The target is peptidyl-tRNA hydrolase.

Target sequence: MKQVICMRHDLKMRRGKQIAQGAHASMAFLSDRLREKGAISLDDFSEVERTWLSAAFAKVCCRIDSEDELMEIHDKAVAAGLEVHLITDSGRTEFHGQPTRTCLAIGPDLAEKIDEITGHLQLL

Starting binder sequence: SEAYEAAADLAVFALVAYIMRGQGAFDPREADRLFRQVERALGDDDPDFLRRLREEVEQAKRDLRRGRLPQSFDEDFIS

Folding the sequences together gives this model.
Amino acid sequence: MKQVICMRHDLKMRRGKQIAQGAHASMAFLSDRLREKGAISLDDFSEVERTWLSAAFAKVCCRIDSEDELMEIHDKAVAAGLEVHLITDSGRTEFHGQPTRTCLAIGPDLAEKIDEITGHLQLL
Amino acid sequence: SEAYEAAADLAVFALVAYIMRGQGAFDPREADRLFRQVERALGDDDPDFLRRLREEVEQAKRDLRRGRLPQSFDEDFIS
Repeated sequence: MKQVICMRHDLKMRRGKQIAQGAHASMAFLSDRLREKGAISLDDFSEVERTWLSAAFAKVCCRIDSEDELMEIHDKAVAAGLEVHLITDSGRTEFHGQPTRTCLAIGPDLAEKIDEITGHLQLL
Repeated sequence: SEAYEAAADLAVFALVAYIMRGQGAFDPREADRLFRQVERALGDDDPDFLRRLREEVEQAKRDLRRGRLPQSFDEDFIS
């Protein structure tokens, strides 16, 4: 199992900002379910998700160079029925106050399923 | 990169520790290990981020010890 983070490199975010955006994307499937339900247990997760949560949180970070490329990956992952979380930054610290799509996370899921969508991307 | 992976591991670890808090799942040494991985990967590139991340890790430890959701790794992490 793995999770893949696709990060817009073209935005030239400061390195700490990129890392925080990636962390937000990675945790979103947990935090969104917790916020939505108010309480959550391991029974709220699929078998592949529970396996990933009980292991080393294997991740791969990939480079994306435009919003259009990010949204193409997003749409393919959604169409494949994968867990996908798109991060939109409010723009308060960068991007001149403009809400900006910065990154997404796919999974956790079987590596083979995710590779069909992201396997061609350059590693970040 | 190693820094992105370690920071994401910190966020996930804090939430997993919260979910499983009644089962002895929280180990603050693992949070410290993950922080040191971010520190090594960043070096001097963004010292203000490392300082804020250290503060977030320590606050998450306090929240988890008290049985509370770690607020540090919510959607406003770097706002």

All structures and effects described here are computed predictions, and no binding has been measured.

## Mutant 1: positions 3 and 49

A3→I + F49→L, in binder helices 1 and 3, is computed to be unfavorable relative to the start, which is retained. Neither design can be placed reliably on the target, so contacts cannot explain the difference.

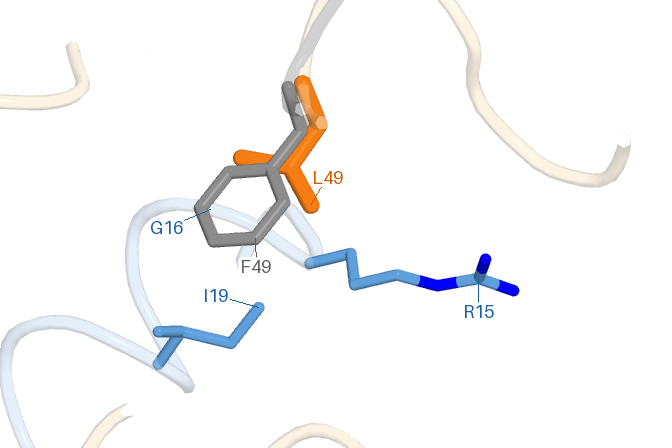
F49→L near target R15, G16 and I19, with the old binder overlaid on the new pose (old side chain gray, new orange, target residues blue). Dashes in these pictures mark polar contacts in a single prediction; a bond that most other predictions lack is treated as absent in the text.

## Mutant 2: position 13

F13→I, in helix 1, is also computed to be unfavorable. Trading the aromatic ring for a branched side chain leaves the binder's placement just as unresolved.

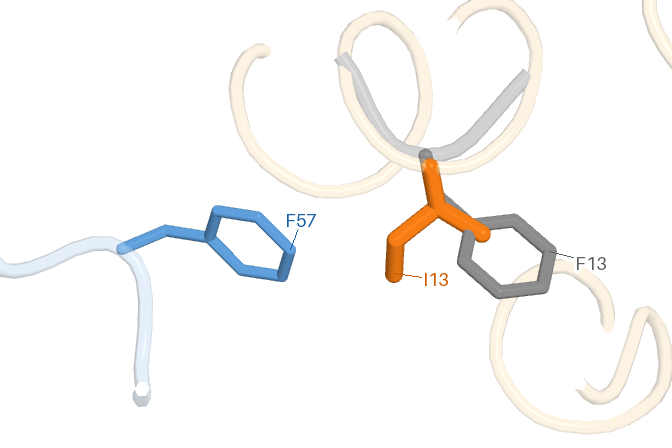
F13→I beside target F57.

## Mutant 3: position 4

Y4→I is computed to be strongly favorable and gives the best design so far. The binder now adopts a well-defined pose, with I4 of helix 1 nestled against target Q18, I19, G22 and C61. This largely nonpolar pocket probably suits a compact hydrocarbon better than tyrosine's long, polar-tipped side chain.

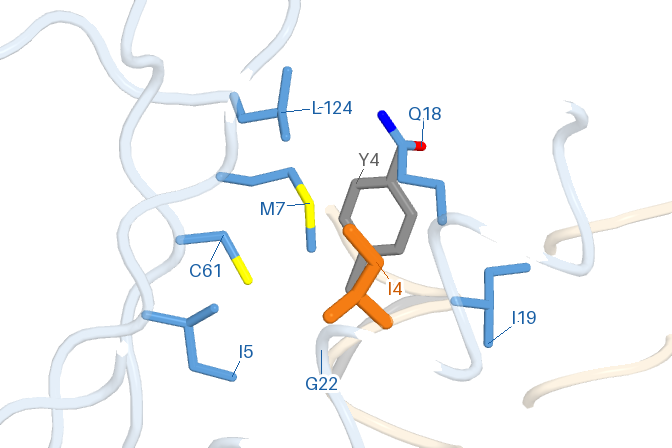
Y4→I among target Q18, I19, G22 and C61.

## Mutant 4: position 45

The loop substitution D45→K is computed to be strongly unfavorable. The aspartate rests against target R15, where lysine brings two positive charges together and probably causes repulsion. Binder D46 also loses its salt bridge to target R14, and binder V12 its contact with target L30.

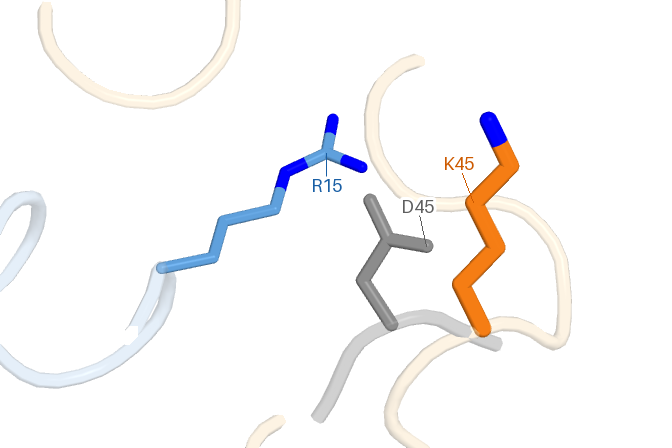
D45→K beside target R15.

## Mutant 5: positions 7, 8 and 41

For A7→T + A8→G + A41→L, the computed effect is highly unfavorable. In helix 1, threonine presses closer to target I19 and A23, while glycine gives up most of the contact with target K59. Position 41, in helix 2, still only grazes target R15. Glycine may loosen the helix, but its effect is not isolated.

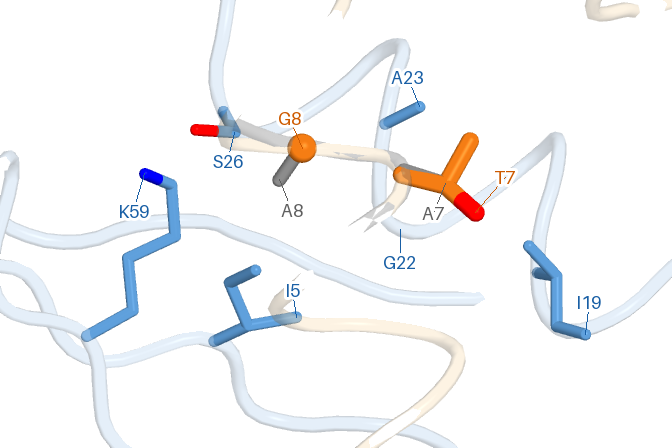
A8→G and A7→T near target I19, A23, S26 and K59.

## Mutant 6: positions 76 and 78

D76→K + I78→K, both in helix 4, is computed to be very unfavorable. Beforehand, D76 forms a salt bridge with target R92 and I78 lies against target A20. With the lysines, the pose becomes uncertain, perhaps because added positive charge is poorly tolerated near the arginine.

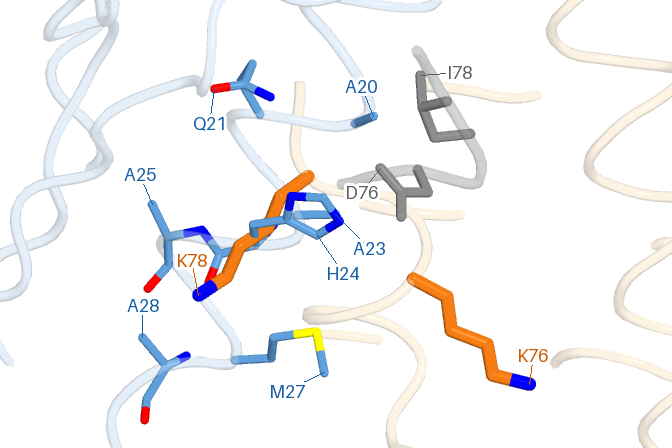
I78→K and D76→K overlaid on the earlier pose, near target A20, H24 and M27.

## Mutant 7: positions 49 and 76

F49→Q + D76→Q is computed to be unfavorable by a wide margin. Binder position 49 keeps target G16 but loses target I19, and position 76 gives up its salt bridge. Binder I19 also parts from target F45. Any of these losses could contribute.

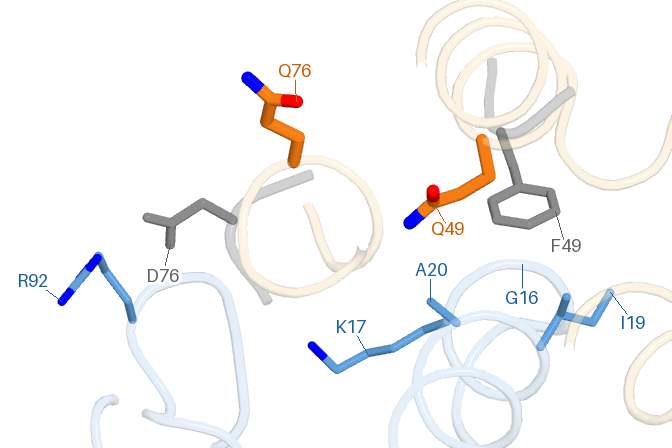
F49→Q and D76→Q with target G16, I19 and R92.

## Mutant 8: positions 4 and 18

The computed result of I4→E + Y18→T is strongly unfavorable. Binder I4 otherwise fills its pocket while Y18 leans on target L34, and this mutant has no dependable pose. Burying a carboxylate would be costly, although removing the tyrosine may also matter.

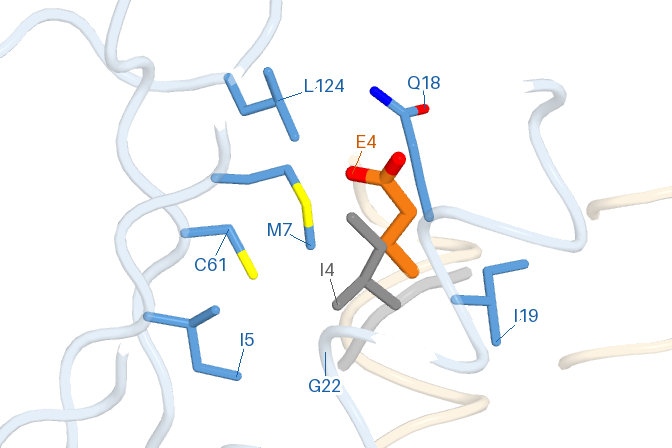
I4→E among target Q18, I19, G22 and C61.

## Mutant 9: positions 8, 11 and 72

A8→N + A11→M + S72→M is computed to be highly unfavorable. Asparagine adds a hydrogen bond to the backbone of target A23, which binder M11 also reaches, while position 72 still just brushes target M27. However, binder I4 loses target G22, and binder V12 loses target M27 and L30. The larger side chains may prop helix 1 away from the surface.

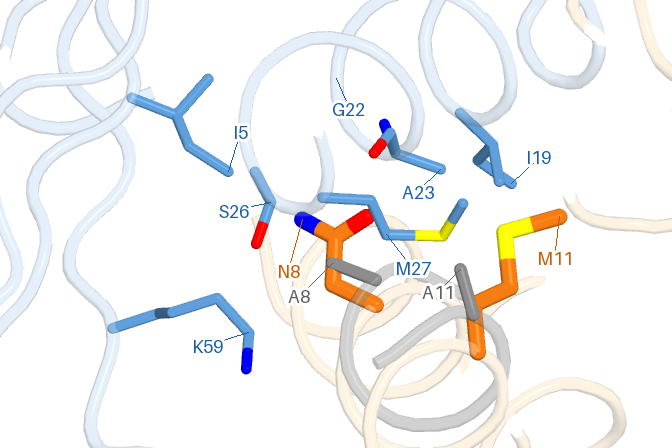
A8→N and A11→M near target A23, S26, M27 and K59.

## Mutant 10: positions 4, 18 and 75

Together, I4→F + Y18→A + E75→D are computed to be very unfavorable, and the binder's placement becomes unreliable. Phenylalanine may be too bulky at position 4, as tyrosine seems to be. The mutant also removes the ring that meets target L34 and shortens the glutamate that hydrogen-bonds to target S90, so the cause remains open.

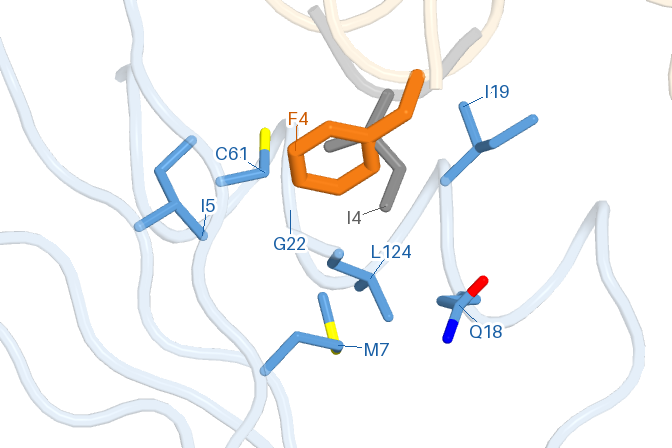
I4→F among target Q18, I19, G22 and C61.

## Mutant 11: positions 13, 16 and 78

F13→Y + V16→L + I78→A is computed to be favorable, and all three substitutions carry forward. Where valine only skims target L30 and L53, the longer leucine settles against target L53 and F57. Position 13 stays at the edge of target F57, and position 78 loses target A20. Leucine's reach is a plausible cause, though it is not tested alone.

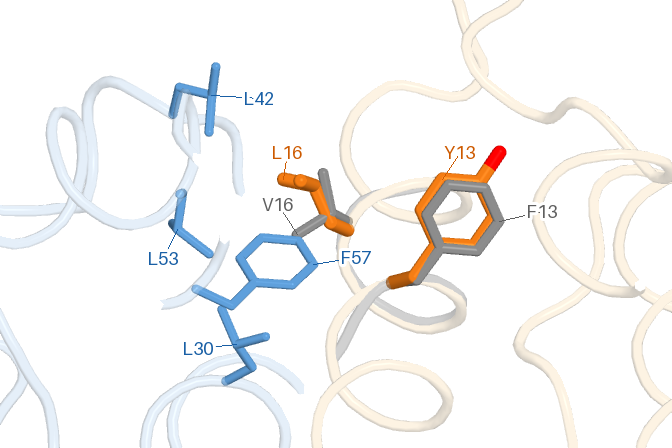
V16→L and F13→Y near target L30, L53 and F57.

## Mutant 12: positions 15 and 73

Against the new best design so far, L15→S + F73→Y is computed to be strongly unfavorable. In helix 1, leucine spans target M27, L30 and S31, whereas serine keeps only L30. The tyrosine in helix 4 gains contact with target M27, but this may not compensate for the lost hydrophobic cover.

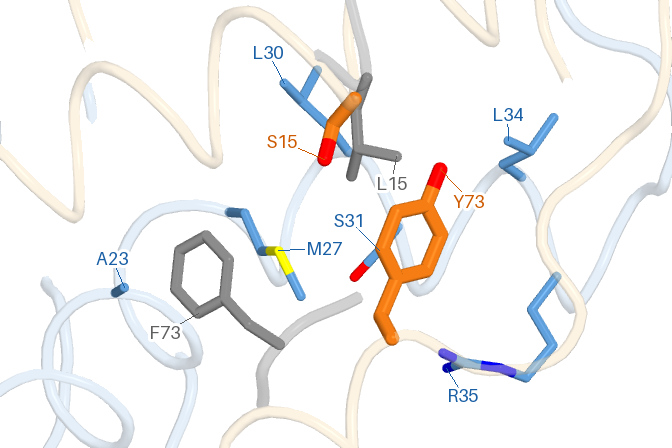
L15→S and F73→Y near target M27, L30 and S31.

## Mutant 13: positions 5 and 42

E5→L + L42→F is computed to be roughly neutral and is not kept. Binder position 5 stays on target K59 and trades target C61 for V60. In helix 2, position 42 retains target R15 and I19 and adds a hydrogen bond from its backbone to R15. Both sites appear to allow some variation.

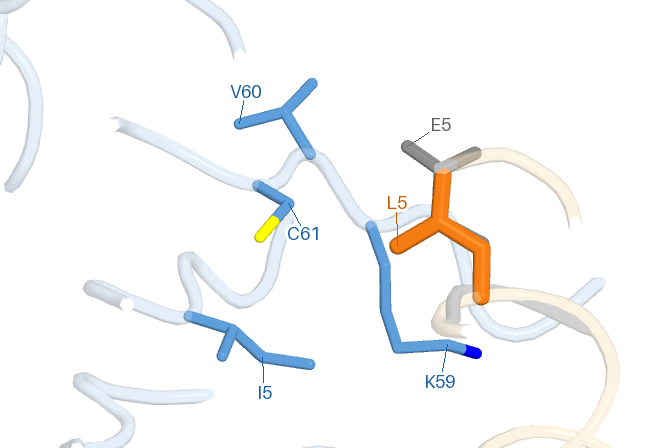
E5→L near target K59, V60 and C61.

## Mutant 14: position 38

In helix 2, V38→F is computed to be highly unfavorable. Valine makes no consistent target contact, whereas phenylalanine reaches target I19. Binder L42 loses that same residue, and binder D46 loses its links to target R14 and G16. The ring seems to gain its contact by displacing its neighbors.

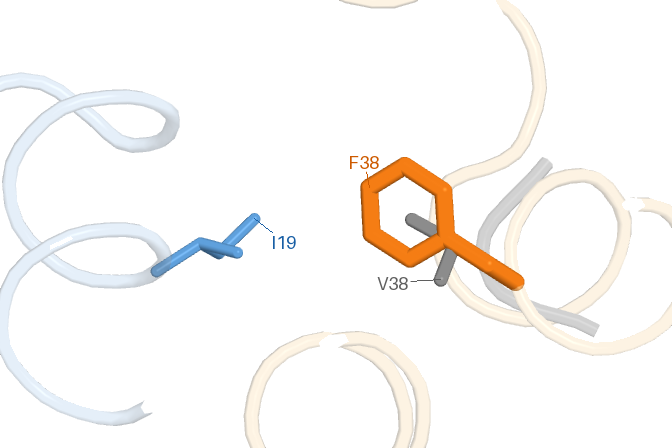
V38→F beside target I19.

## Mutant 15: positions 74 and 76

D74→F + D76→F is computed to be favorable and joins the best design so far. Position 74 goes from grazing target H24 to lying against target M27, a good partner for an aromatic ring. Position 76 exchanges its salt bridge for a faint contact with target A20, so the bridge is dispensable here. Binder I4, L69 and S79 gain target M7, L34 and K17, respectively, while binder I19 loses target L34. The benefit may therefore involve a broader resettling.

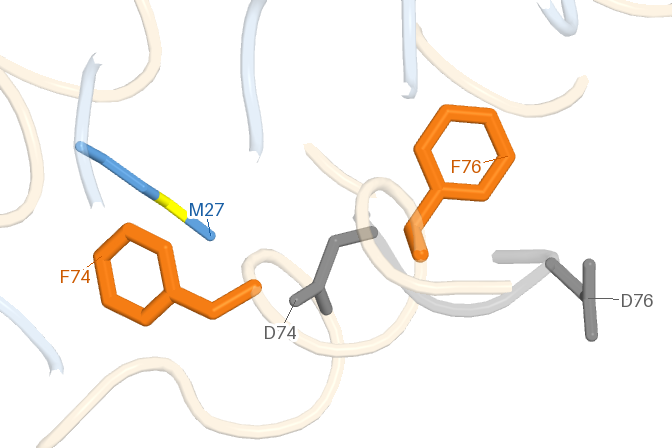
D76→F and D74→F with target M27, the old binder overlaid on the new pose.

## Mutant 16: position 12

V12→L has an essentially neutral computed effect, so valine stays. Leucine keeps target M27, W52 and F57 but loses target S26. Binder L16 also loses target L53 as binder F77 gains target M27, suggesting an even trade.

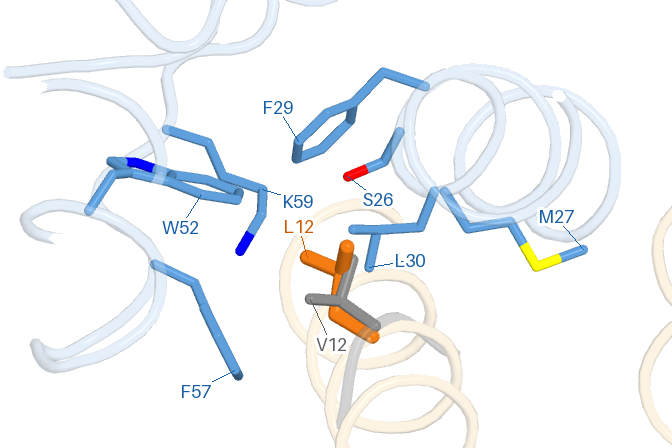
V12→L among target S26, M27, W52 and F57.

## Mutant 17: position 49

F49→T is computed to be about neutral and is not adopted. Like glutamine in mutant 7, threonine keeps target G16 and loses target I19. That loss alone is therefore unlikely to explain the earlier setback, although the background has since changed.

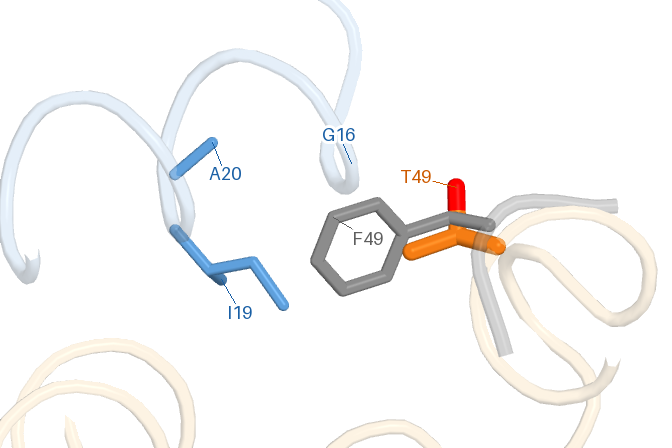
F49→T near target G16, I19 and A20.

## Mutant 18: positions 7, 18 and 49

A7→I + Y18→M + F49→E is computed to be strongly unfavorable. Isoleucine presses on target I19, methionine fails to hold target L34, and glutamate retains only a glancing contact with target G16. Binder I4, V12 and D46 lose contacts too. Crowding, the missing tyrosine ring or the new charge could be responsible.

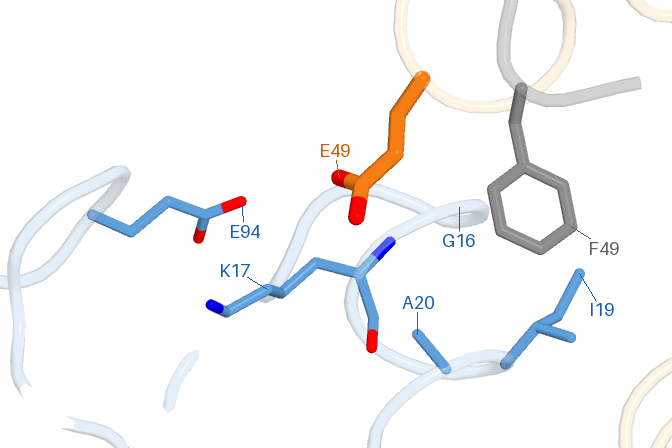
F49→E near target G16, K17, I19 and E94.

## Mutant 19: positions 9, 37 and 48

The computed effect of D9→S + Q37→R + D48→E is close to neutral, and none is kept. Serine replaces the salt bridge to target K59 with a hydrogen bond and loses target F57, which binder Y13 picks up, possibly compensating. Binder positions 37 and 48 make no lasting target contact before or after.

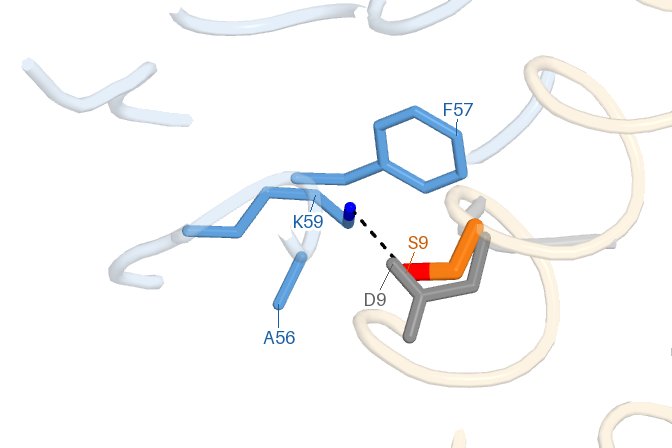
D9→S near target A56, F57 and K59.

## What the predictions favor

The best design overall is mutant 15, which carries Y4→I + F13→Y + V16→L + D74→F + D76→F + I78→A. It is computed to be far more favorable than the start and has a confidently predicted interface.

Final binder sequence: SEAIEAAADLAVYALLAYIMRGQGAFDPREADRLFRQVERALGDDDPDFLRRLREEVEQAKRDLRRGRLPQSFFEFFAS

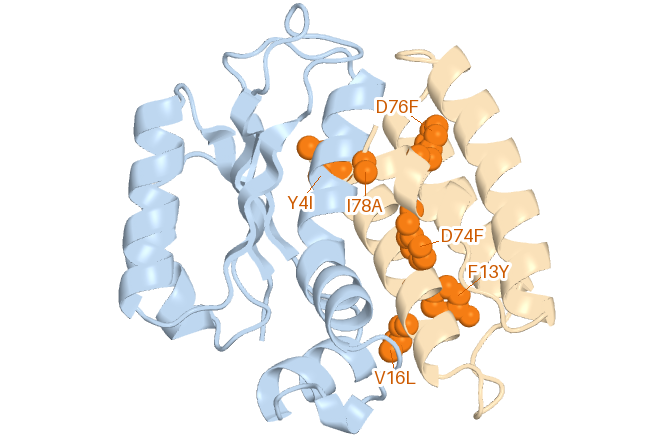
The final complex, with the target pale blue, the binder pale orange and side chains that differ from the start as orange spheres.

The predictions favor an interface built on the hydrophobic face of binder helix 1. The clearest preference is for a compact aliphatic residue at position 4, where isoleucine fits among target M7, Q18, I19, G22 and C61. Further along, valine or leucine at 12 and leucines at 15 and 16 cover the patch formed by target M27, L30, W52, L53 and F57. Alanines at binder positions 7, 8 and 11 and tyrosine at 18 are worth keeping, though the evidence for these, as for 15 and 16, comes from combined substitutions.

Beyond helix 1, the predictions favor aspartate over lysine at binder position 45, beside target R15, and a phenylalanine pair over aspartates at 74 and 76. Binder positions 5, 9, 37, 42, 48 and 49 accept at least some change.

The models argue against aromatic or charged residues at position 4, a bulky ring at 38, and paired lysines at 76 and 78. A new contact tends not to pay when it pulls helix 1 or the acidic loop at 45 and 46 away from the target.